# Tuning a nanobody against histone-like protein p6

Our target was the histone-like protein p6 from Picovirinae.

Target sequence: MRKMMQREVTYTTAQLARMKMEDGQVTAEVLEPVTLIGNLSVEQAQREINKRPEFKENPAQVVGVEPNTQLYELPLDVFLEHATVKERPAAKEEVAEVQA

Starting nanobody, numbered sequentially along its chain: QVQLVESGGGLVQAGGSLRLSCAASRRNGNILETAWFRQAPGKEREFVAKIIGFNGSTTYGDSVKGRFTISRDNAEYLVYLQMDSLKPEDTAVYYCAAQIVTYKGGRLTFNDYWGQGTQVTVSS

Structure prediction before any mutation:
């Protein structure tokens, strides 16, 4: 029986708008959404968006977030073929591994 | 559901200072603007100050201009009202209000939220 590795990955779809002051009134343009890694609040998503080069000079506002979690599975031997060993981080919990 | 919570009210002598805070919890959108209003007994609610979320632009009521300062932290979820040179006429319940924009159902939706208020009392 081939061993399988499973991994949950959480994404957050950040809904974006650009707001401007025109003639004393705020106007808003809906922009293409951006996918971010993790389960992010509006505030966390806004910080990530602010780091993006395309938004530094033309800021966009996060007006909503939609998290989604996807379970991925691949054979363990395929994972090991492509994986990179990283140095041990301080004081982290181990990730549970599920075998099929 | 968004909740606005004011804090920092109290009793202070004339000439003194207070700083009010407004925290927005459980936000589901972007704060377009945050404002402070006040209401003294027997009087109509009065605009005090506002700050625009996306650009930080501020506006003040004439009665507080030069004495009060509205500001926000870098995360845009805390708004402050610094009140200096307080007068007995500043005695009121102070309310935080916010307009929040949310993308839902393929369109932008704008909603107004109000806090429950915090009492400020300035003694002679």
């Amino acid at each position: 029986m081939r061993k399988m590795m499973q991994r949950e990955v959480t994404y957050t779809t950040a809904q974006l708008a650009r707001m401007k002051m025109e003639d004393g009134q705020v106007t808003a343009e809906v922009l293409e959404p951006v996918t971010l890694i993790g389960n992010l609040s509006v505030e966390q998503a806004q910080r990530e968006i602010n780091k993006r080069p395309e938004f530094k000079e033309n800021p966009a506002q996060v007006v909503g977030v939609e998290p989604n979690t996807q379970l991925y599975e691949l054979p363990l031997d395929v994972f090991l073929e492509h994986a990179t060993v990283k140095e041990r981080p301080a004081a982290k919990e181990e990730v549970a591994e599920v075998q099929a | 559901q968004v909740q606005l919570v004011e804090s920092g009210g109290g009793l202070v002598q004339a000439g003194g200072s207070l700083r009010l805070s407004c925290a927005a919890s459980r936000r589901n959108g972007n704060i377009l603007e945050t404002a402070w209003f006040r209401q003294a007994p027997g009087k109509e609610r009065e605009f005090v100050a506002k700050i625009i979320g996306f650009n930080g632009s501020t506006t003040y009521g004439d009665s507080v201009k030069g004495r009060f300062t509205i500001s926000r932290d870098n995360a845009e979820y805390l708004v402050y009202l610094q009140m200096d040179s307080l007068k007995p006429e500043d005695t009121a319940v102070y309310y935080c209000a916010a307009q929040i924009v949310t993308y839902k159902g393929g369109r932008l939706t704008f909603n107004d939220y109000w806090g429950q208020g915090t009492q400020v009392t300035v003694s002679s």

Nothing here was measured; every structure and every effect on binding is a prediction.

## G29M

We began in CDR1 with G29M, which sharply weakened predicted affinity. Gly29 had grazed the target's Val42, Val62 and Val63. With methionine, the binder could not be placed reliably, perhaps because a side chain did not fit there. The starting sequence remained our working design.

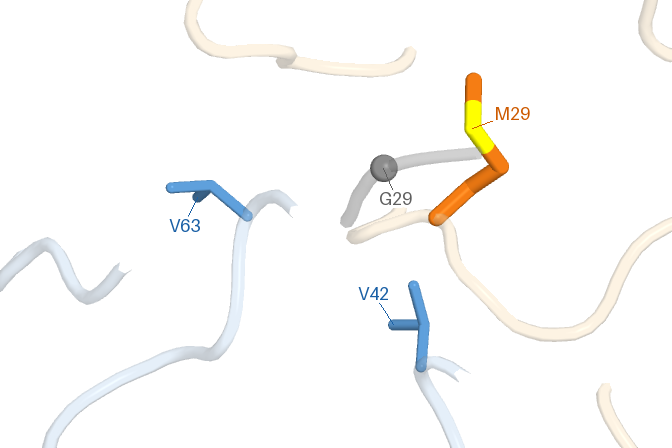
G29M laid onto the earlier pose beside target Val42 and Val63, with the old side chain gray, the new one orange and target residues blue. Throughout, dashed lines are the polar contacts of just the one model drawn; the discussion ignores those that don't recur across predictions.

## L32A/K104R

This mutant's affinity was estimated to be higher, and it became the working design. In CDR1, Ala32 kept leucine's contact with target Val26; in CDR3, neither Lys104 nor Arg104 held the target steadily. Binder Asn30 gained target Met19, and binder Ile52 gained Met21 and Val26, though binder Phe54 lost Val26. The smaller alanine may have let its neighbors settle closer, but neither change was tested alone.

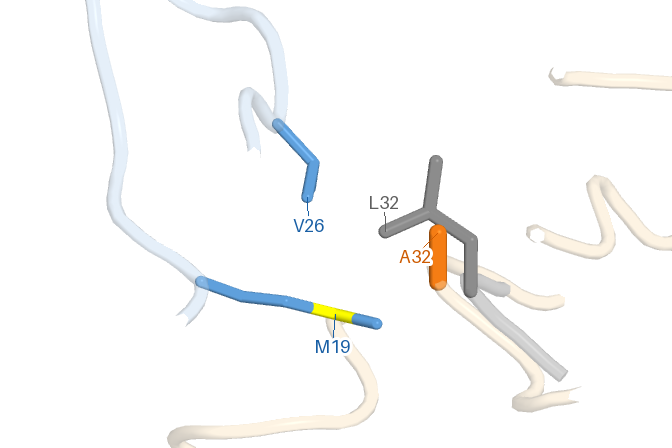
L32A with target Met19 and Val26.

## F110W

F110W, in CDR3, was a probable improvement, and we carried it forward. Phenylalanine had rested against the target's Val26 and Thr27; tryptophan reached Ala28 too, so its broader ring presumably covered more of that strand. Binder Phe54 regained target Val26, while binder Ala32 lost it and Ile52 lost target Met21.

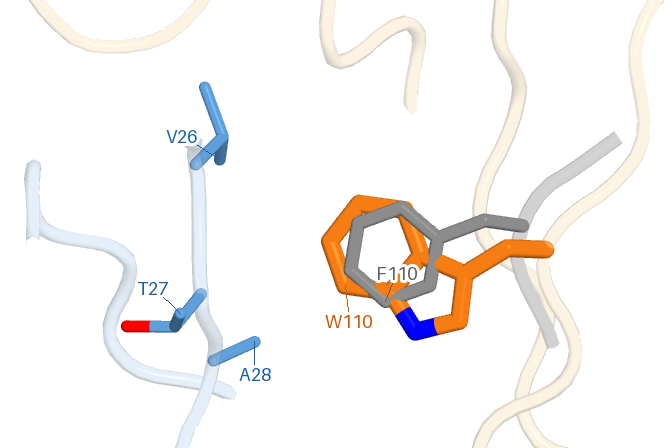
F110W with target Val26, Thr27 and Ala28.

## R27F/G29L

Carrying these CDR1 changes, the binder was predicted to bind far worse than the working design. Arg27, initially salt-bridged to target Glu43, by now only brushed Val42. Neither new side chain held the target, and although binder Asn28 picked up Val42, binder Tyr103 lost target Val30. Given G29M, I would suspect the loss of glycine.

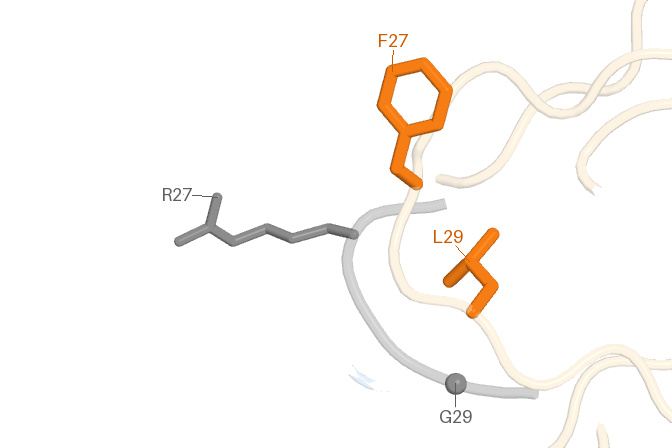
R27F/G29L with the old binder laid onto the new pose and no target residue close enough to draw.

## R27N

R27N left predicted affinity about as it was, and we kept arginine. Asparagine skimmed target Val42 just as arginine had, suggesting that the positive charge was contributing little.

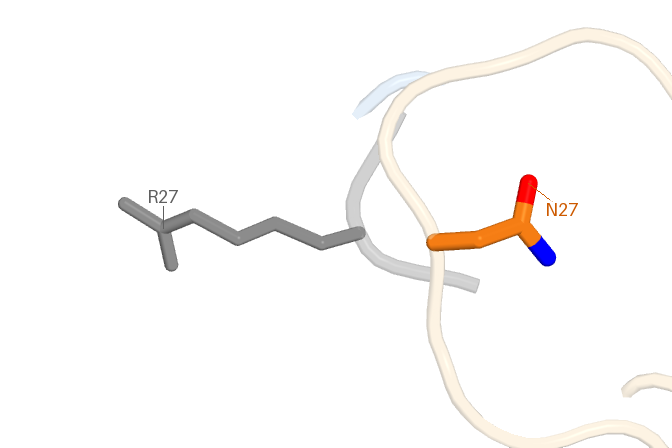
R27N, with no target residue close enough to draw.

## G29T

This mutant's affinity was estimated to be far below the working design's. Threonine exchanged glycine's light contacts for packing against Gln46 on the target's helix, while binder Asn30 lost target Met19 and binder Phe54 lost Gln61. Even a modest side chain seemed to displace the loop.

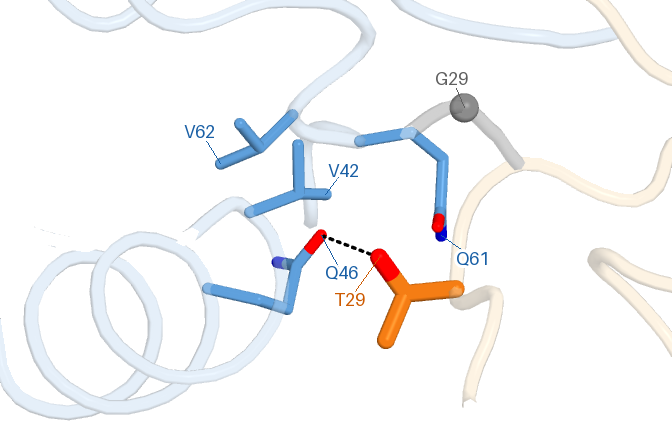
G29T with target Val42, Gln46, Gln61 and Val62, the old binder laid onto the new pose.

## N30L/I52L

This pair was a probable impairment, and a large one. Leu30 kept asparagine's contacts with target Met19, Gln61 and Val63 but lost the hydrogen bond to Val62's backbone. In CDR2, Leu52 met target Val26 as isoleucine had. Binder Tyr103 also lost its backbone bond to target Val63. A new salt bridge from binder Arg26 to target Glu43 apparently could not make up for that loosening along the strand.

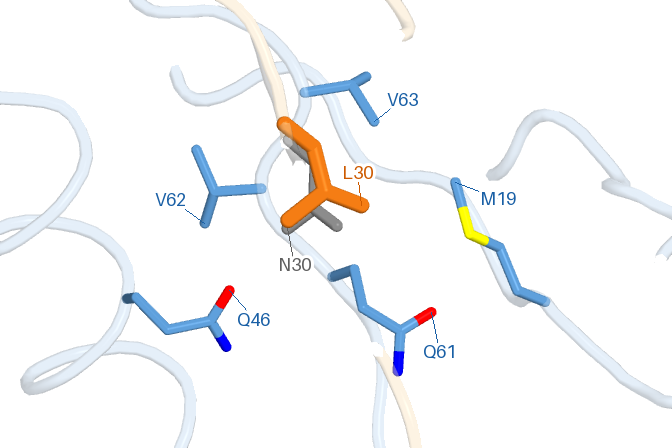
N30L with target Met19, Gln46, Gln61, Val62 and Val63.

## R26W

With R26W in CDR1, the binder was expected to bind much like the working design, which stayed. Neither side chain held the target steadily. Tyr77, in the binder's framework, gained a hydrogen bond to target Glu43, with no evident benefit.

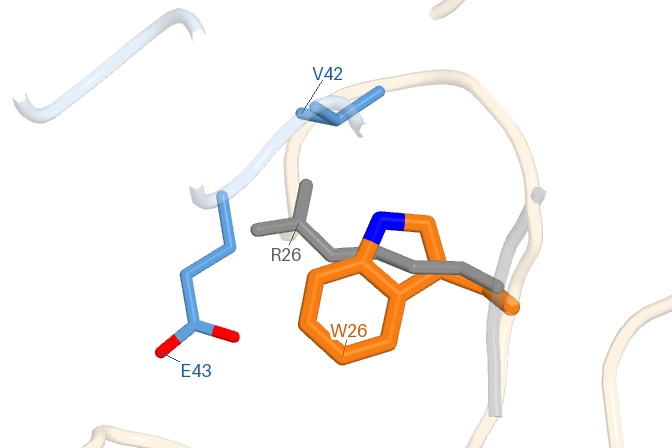
R26W with target Val42 and Glu43.

## L108V

L108V, in CDR3, weakened predicted affinity. Leucine had nestled against the target's Ala28, Val30 and Val63, whereas valine only just reached Val30. One carbon shorter, it probably left that hydrophobic patch underfilled.

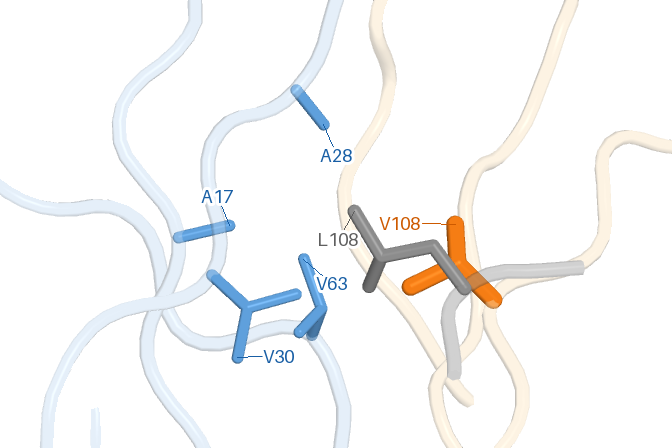
L108V with target Ala17, Ala28, Val30 and Val63.

## G29M/V101F

Affinity here was estimated to be far lower than the working design's. Val101, in CDR3, had leaned on target Met19 and Val63, but the mutant had no dependable placement. G29M alone had done the same, so we learned little about phenylalanine.

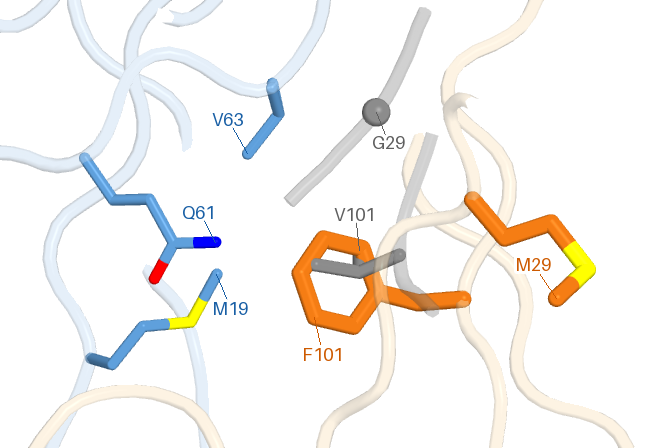
G29M/V101F with target Met19, Gln61 and Val63.

## R27L/N30A

These CDR1 changes were a probable improvement and entered the working design. Where arginine had grazed target Val42, Leu27 lay against Val42 and Glu43, and the binder's backbone at 26 and 27 hydrogen-bonded to Glu43. Ala30 gave up asparagine's contacts with target Met19 and Val63, kept Gln61, and bonded to Val62 backbone to backbone. Binder Ala32 gained target Met19, while binder Phe54 lost Gln61. The loop seemed better seated between helix and strand, though the credit belonged to the pair.

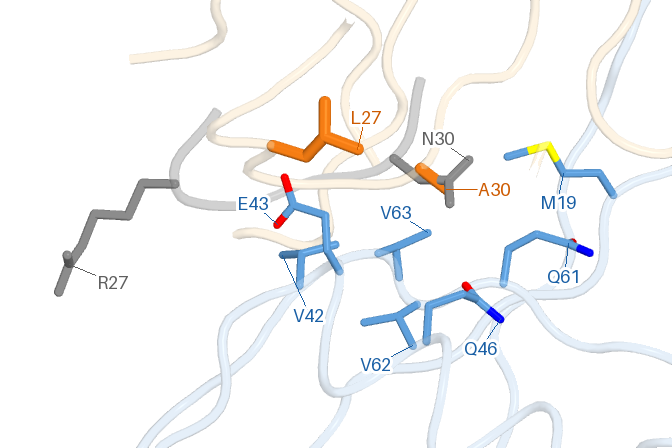
R27L/N30A with target Met19, Val42, Glu43, Gln46, Gln61, Val62 and Val63.

## I31L/A32W

With these CDR1 changes, the binder was predicted to bind worse than the working design. Leu31 lost isoleucine's faint touch on target Met19. Trp32 extended alanine's Met19 contact to Val26, Thr27 and Ala28, but binder Ile52 lost target Val26, and binder Val101 lost Met19 and Val63. The big ring may have gained ground by displacing its neighbors.

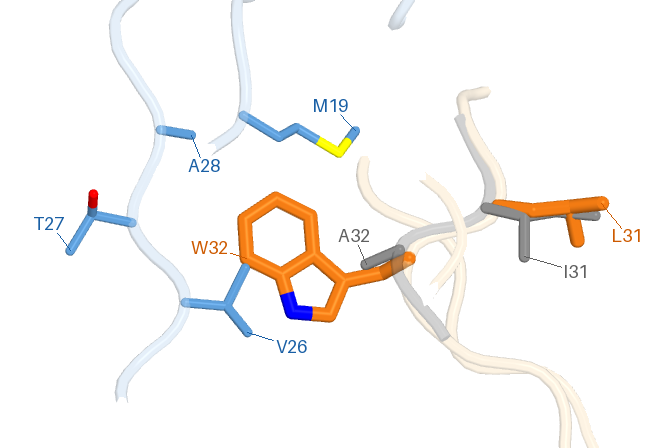
I31L/A32W with target Met19, Val26, Thr27 and Ala28.

## G29Y

G29Y greatly weakened predicted affinity. Tyrosine only brushed target Val42 and Val63. Binder Asn28 moved onto target Gly64 and Val65, and binder Arg26 formed a salt bridge with target Glu43, but the backbone bonds to Glu43 and Leu27's packing against Val42 disappeared. Again, the loop seemed to need glycine's compactness or backbone freedom.

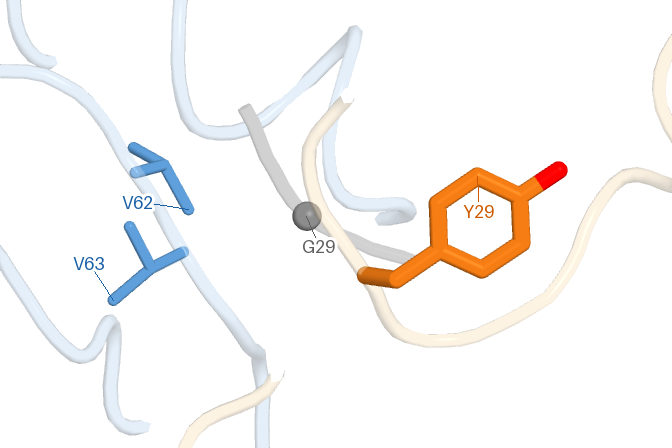
G29Y with target Val62 and Val63.

## Y103W

This CDR3 mutant's affinity was estimated to be close to the working design's, and tyrosine stayed. Both rings lay against the target's Gln15, Val30 and Val63, with the same backbone bond to Val63. The larger ring found nothing new.

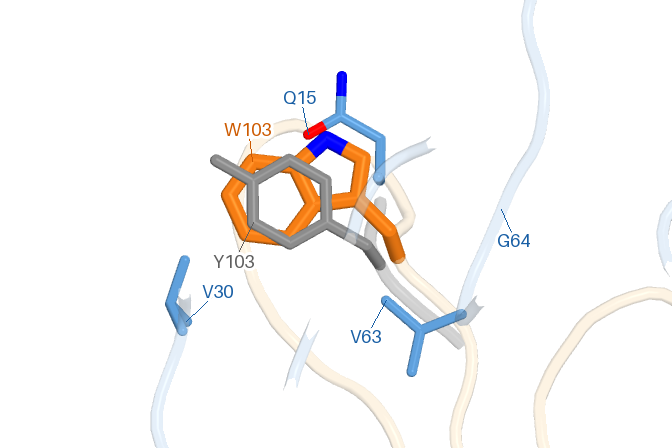
Y103W with target Gln15, Val30, Val63 and Gly64.

## V101W/Y103A

These CDR3 changes were a probable impairment, a severe one. Trp101 kept target Met19 but traded Val63 for Thr27 and Ala28. Ala103 kept tyrosine's backbone bond but fell short of target Val30. CDR1 also rearranged, gaining contacts through Asn28 and Ala30 but losing its backbone bonds to target Glu43. Either added bulk or the missing ring could have been responsible.

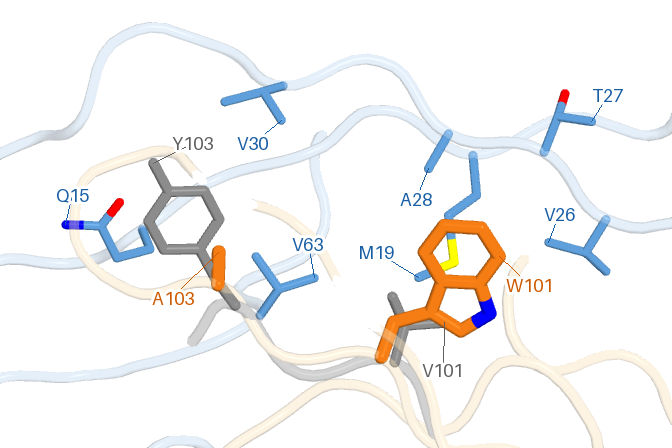
V101W/Y103A with target Gln15, Met19, Val26, Thr27, Ala28, Val30 and Val63.

## A30P/L108Y

Carrying A30P/L108Y, the binder was expected to bind far worse than the working design, and its position on the target was uncertain. Proline lacks the backbone NH that Ala30 may have offered target Val62, and tyrosine may have overfilled leucine's place among target Ala28, Val30 and Val63. We could not separate the two.

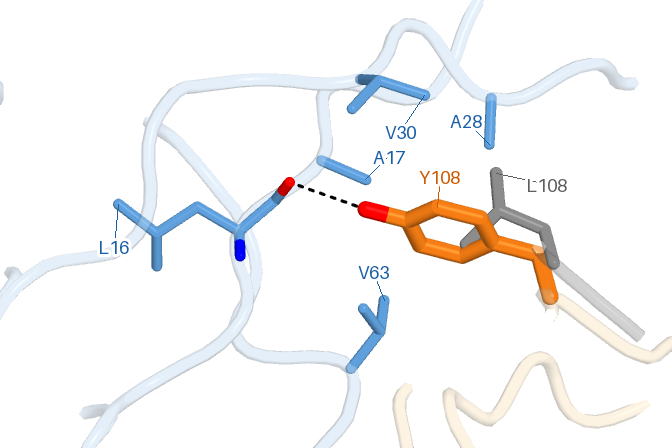
L108Y with target Leu16, Ala17, Ala28, Val30 and Val63.

## A30Y/T109V

This pair left predicted affinity essentially unchanged and was not kept. Tyr30 preserved alanine's contact with target Gln61 and backbone bond to Val62, and it reached Met19 as binder Ala32 lost it. Position 109, in CDR3, had no steady contact either way. The bond at 30 seemed to matter more than side-chain size.

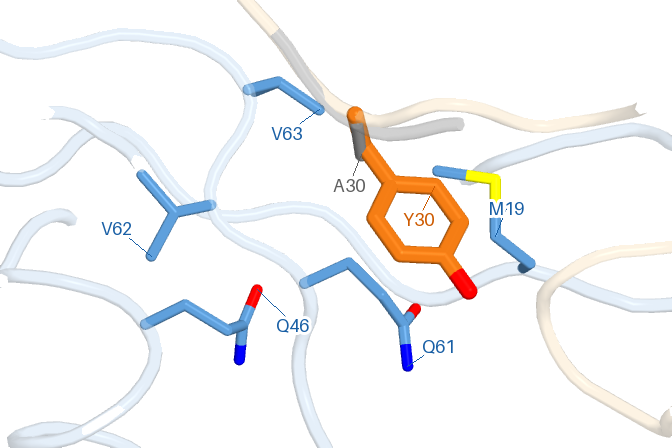
A30Y with target Met19, Gln46, Gln61, Val62 and Val63.

## F54W

This CDR2 mutant's affinity was estimated to be lower than the working design's. Tryptophan covered the target's Met19, Lys20, Met21 and Val26, just as phenylalanine had, while binder Ala32 lost Met19 and binder Ile52 lost Val26. The extra bulk probably nudged those neighbors away.

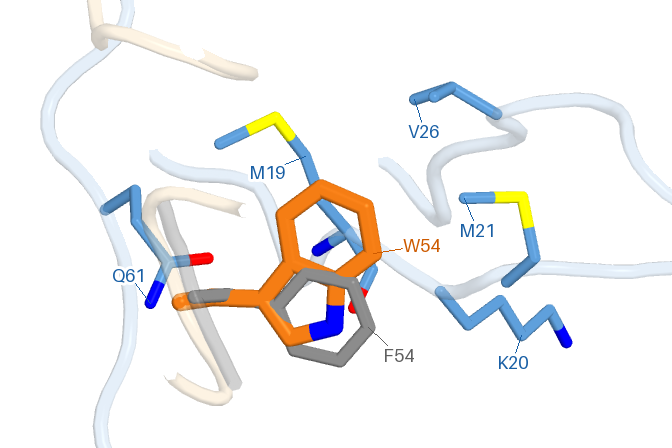
F54W with target Met19, Lys20, Met21, Val26 and Gln61.

## What p6 wants from a binder

The best design overall carried R27L/N30A/L32A/K104R/F110W. Its interface was modelled confidently, and it was predicted to bind far better than the start.

Final sequence: QVQLVESGGGLVQAGGSLRLSCAASRLNGAIAETAWFRQAPGKEREFVAKIIGFNGSTTYGDSVKGRFTISRDNAEYLVYLQMDSLKPEDTAVYYCAAQIVTYRGGRLTWNDYWGQGTQVTVSS

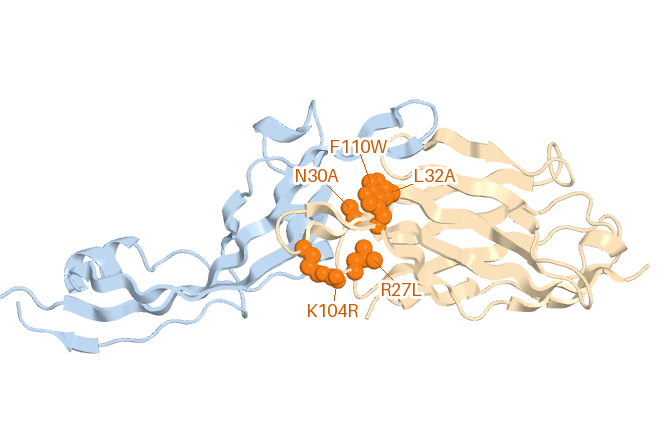
The final complex, with the target pale blue, the binder pale orange and side chains that differ from the start as orange spheres.

So what did the predictions favor? First, nonpolar cover for the target's strands: binder Phe54 over Met19 through Met21, Ile52 at Val26, and Trp110 along Val26 through Ala28. Around target Val63, they favored the binder's compact Val101, an aromatic ring at 103 and leucine's reach at 108.

Second, they favored backbone hydrogen bonds, from binder positions 30 and 103 to target Val62 and Val63, and from 26 and 27 to Glu43, with Leu27 resting on the helix. Salt bridges to Glu43 did not rescue mutants that lost such bonds.

Finally, they favored keeping the binder's Gly29, since every replacement tried fared far worse, and argued against shortening Leu108 or enlarging Phe54. On the weaker evidence of paired changes, they also discouraged leucine or proline at 30 and bulk at 32 or 101. A larger side chain seemed to help only where it reached more of the target and left the key contacts around it in place.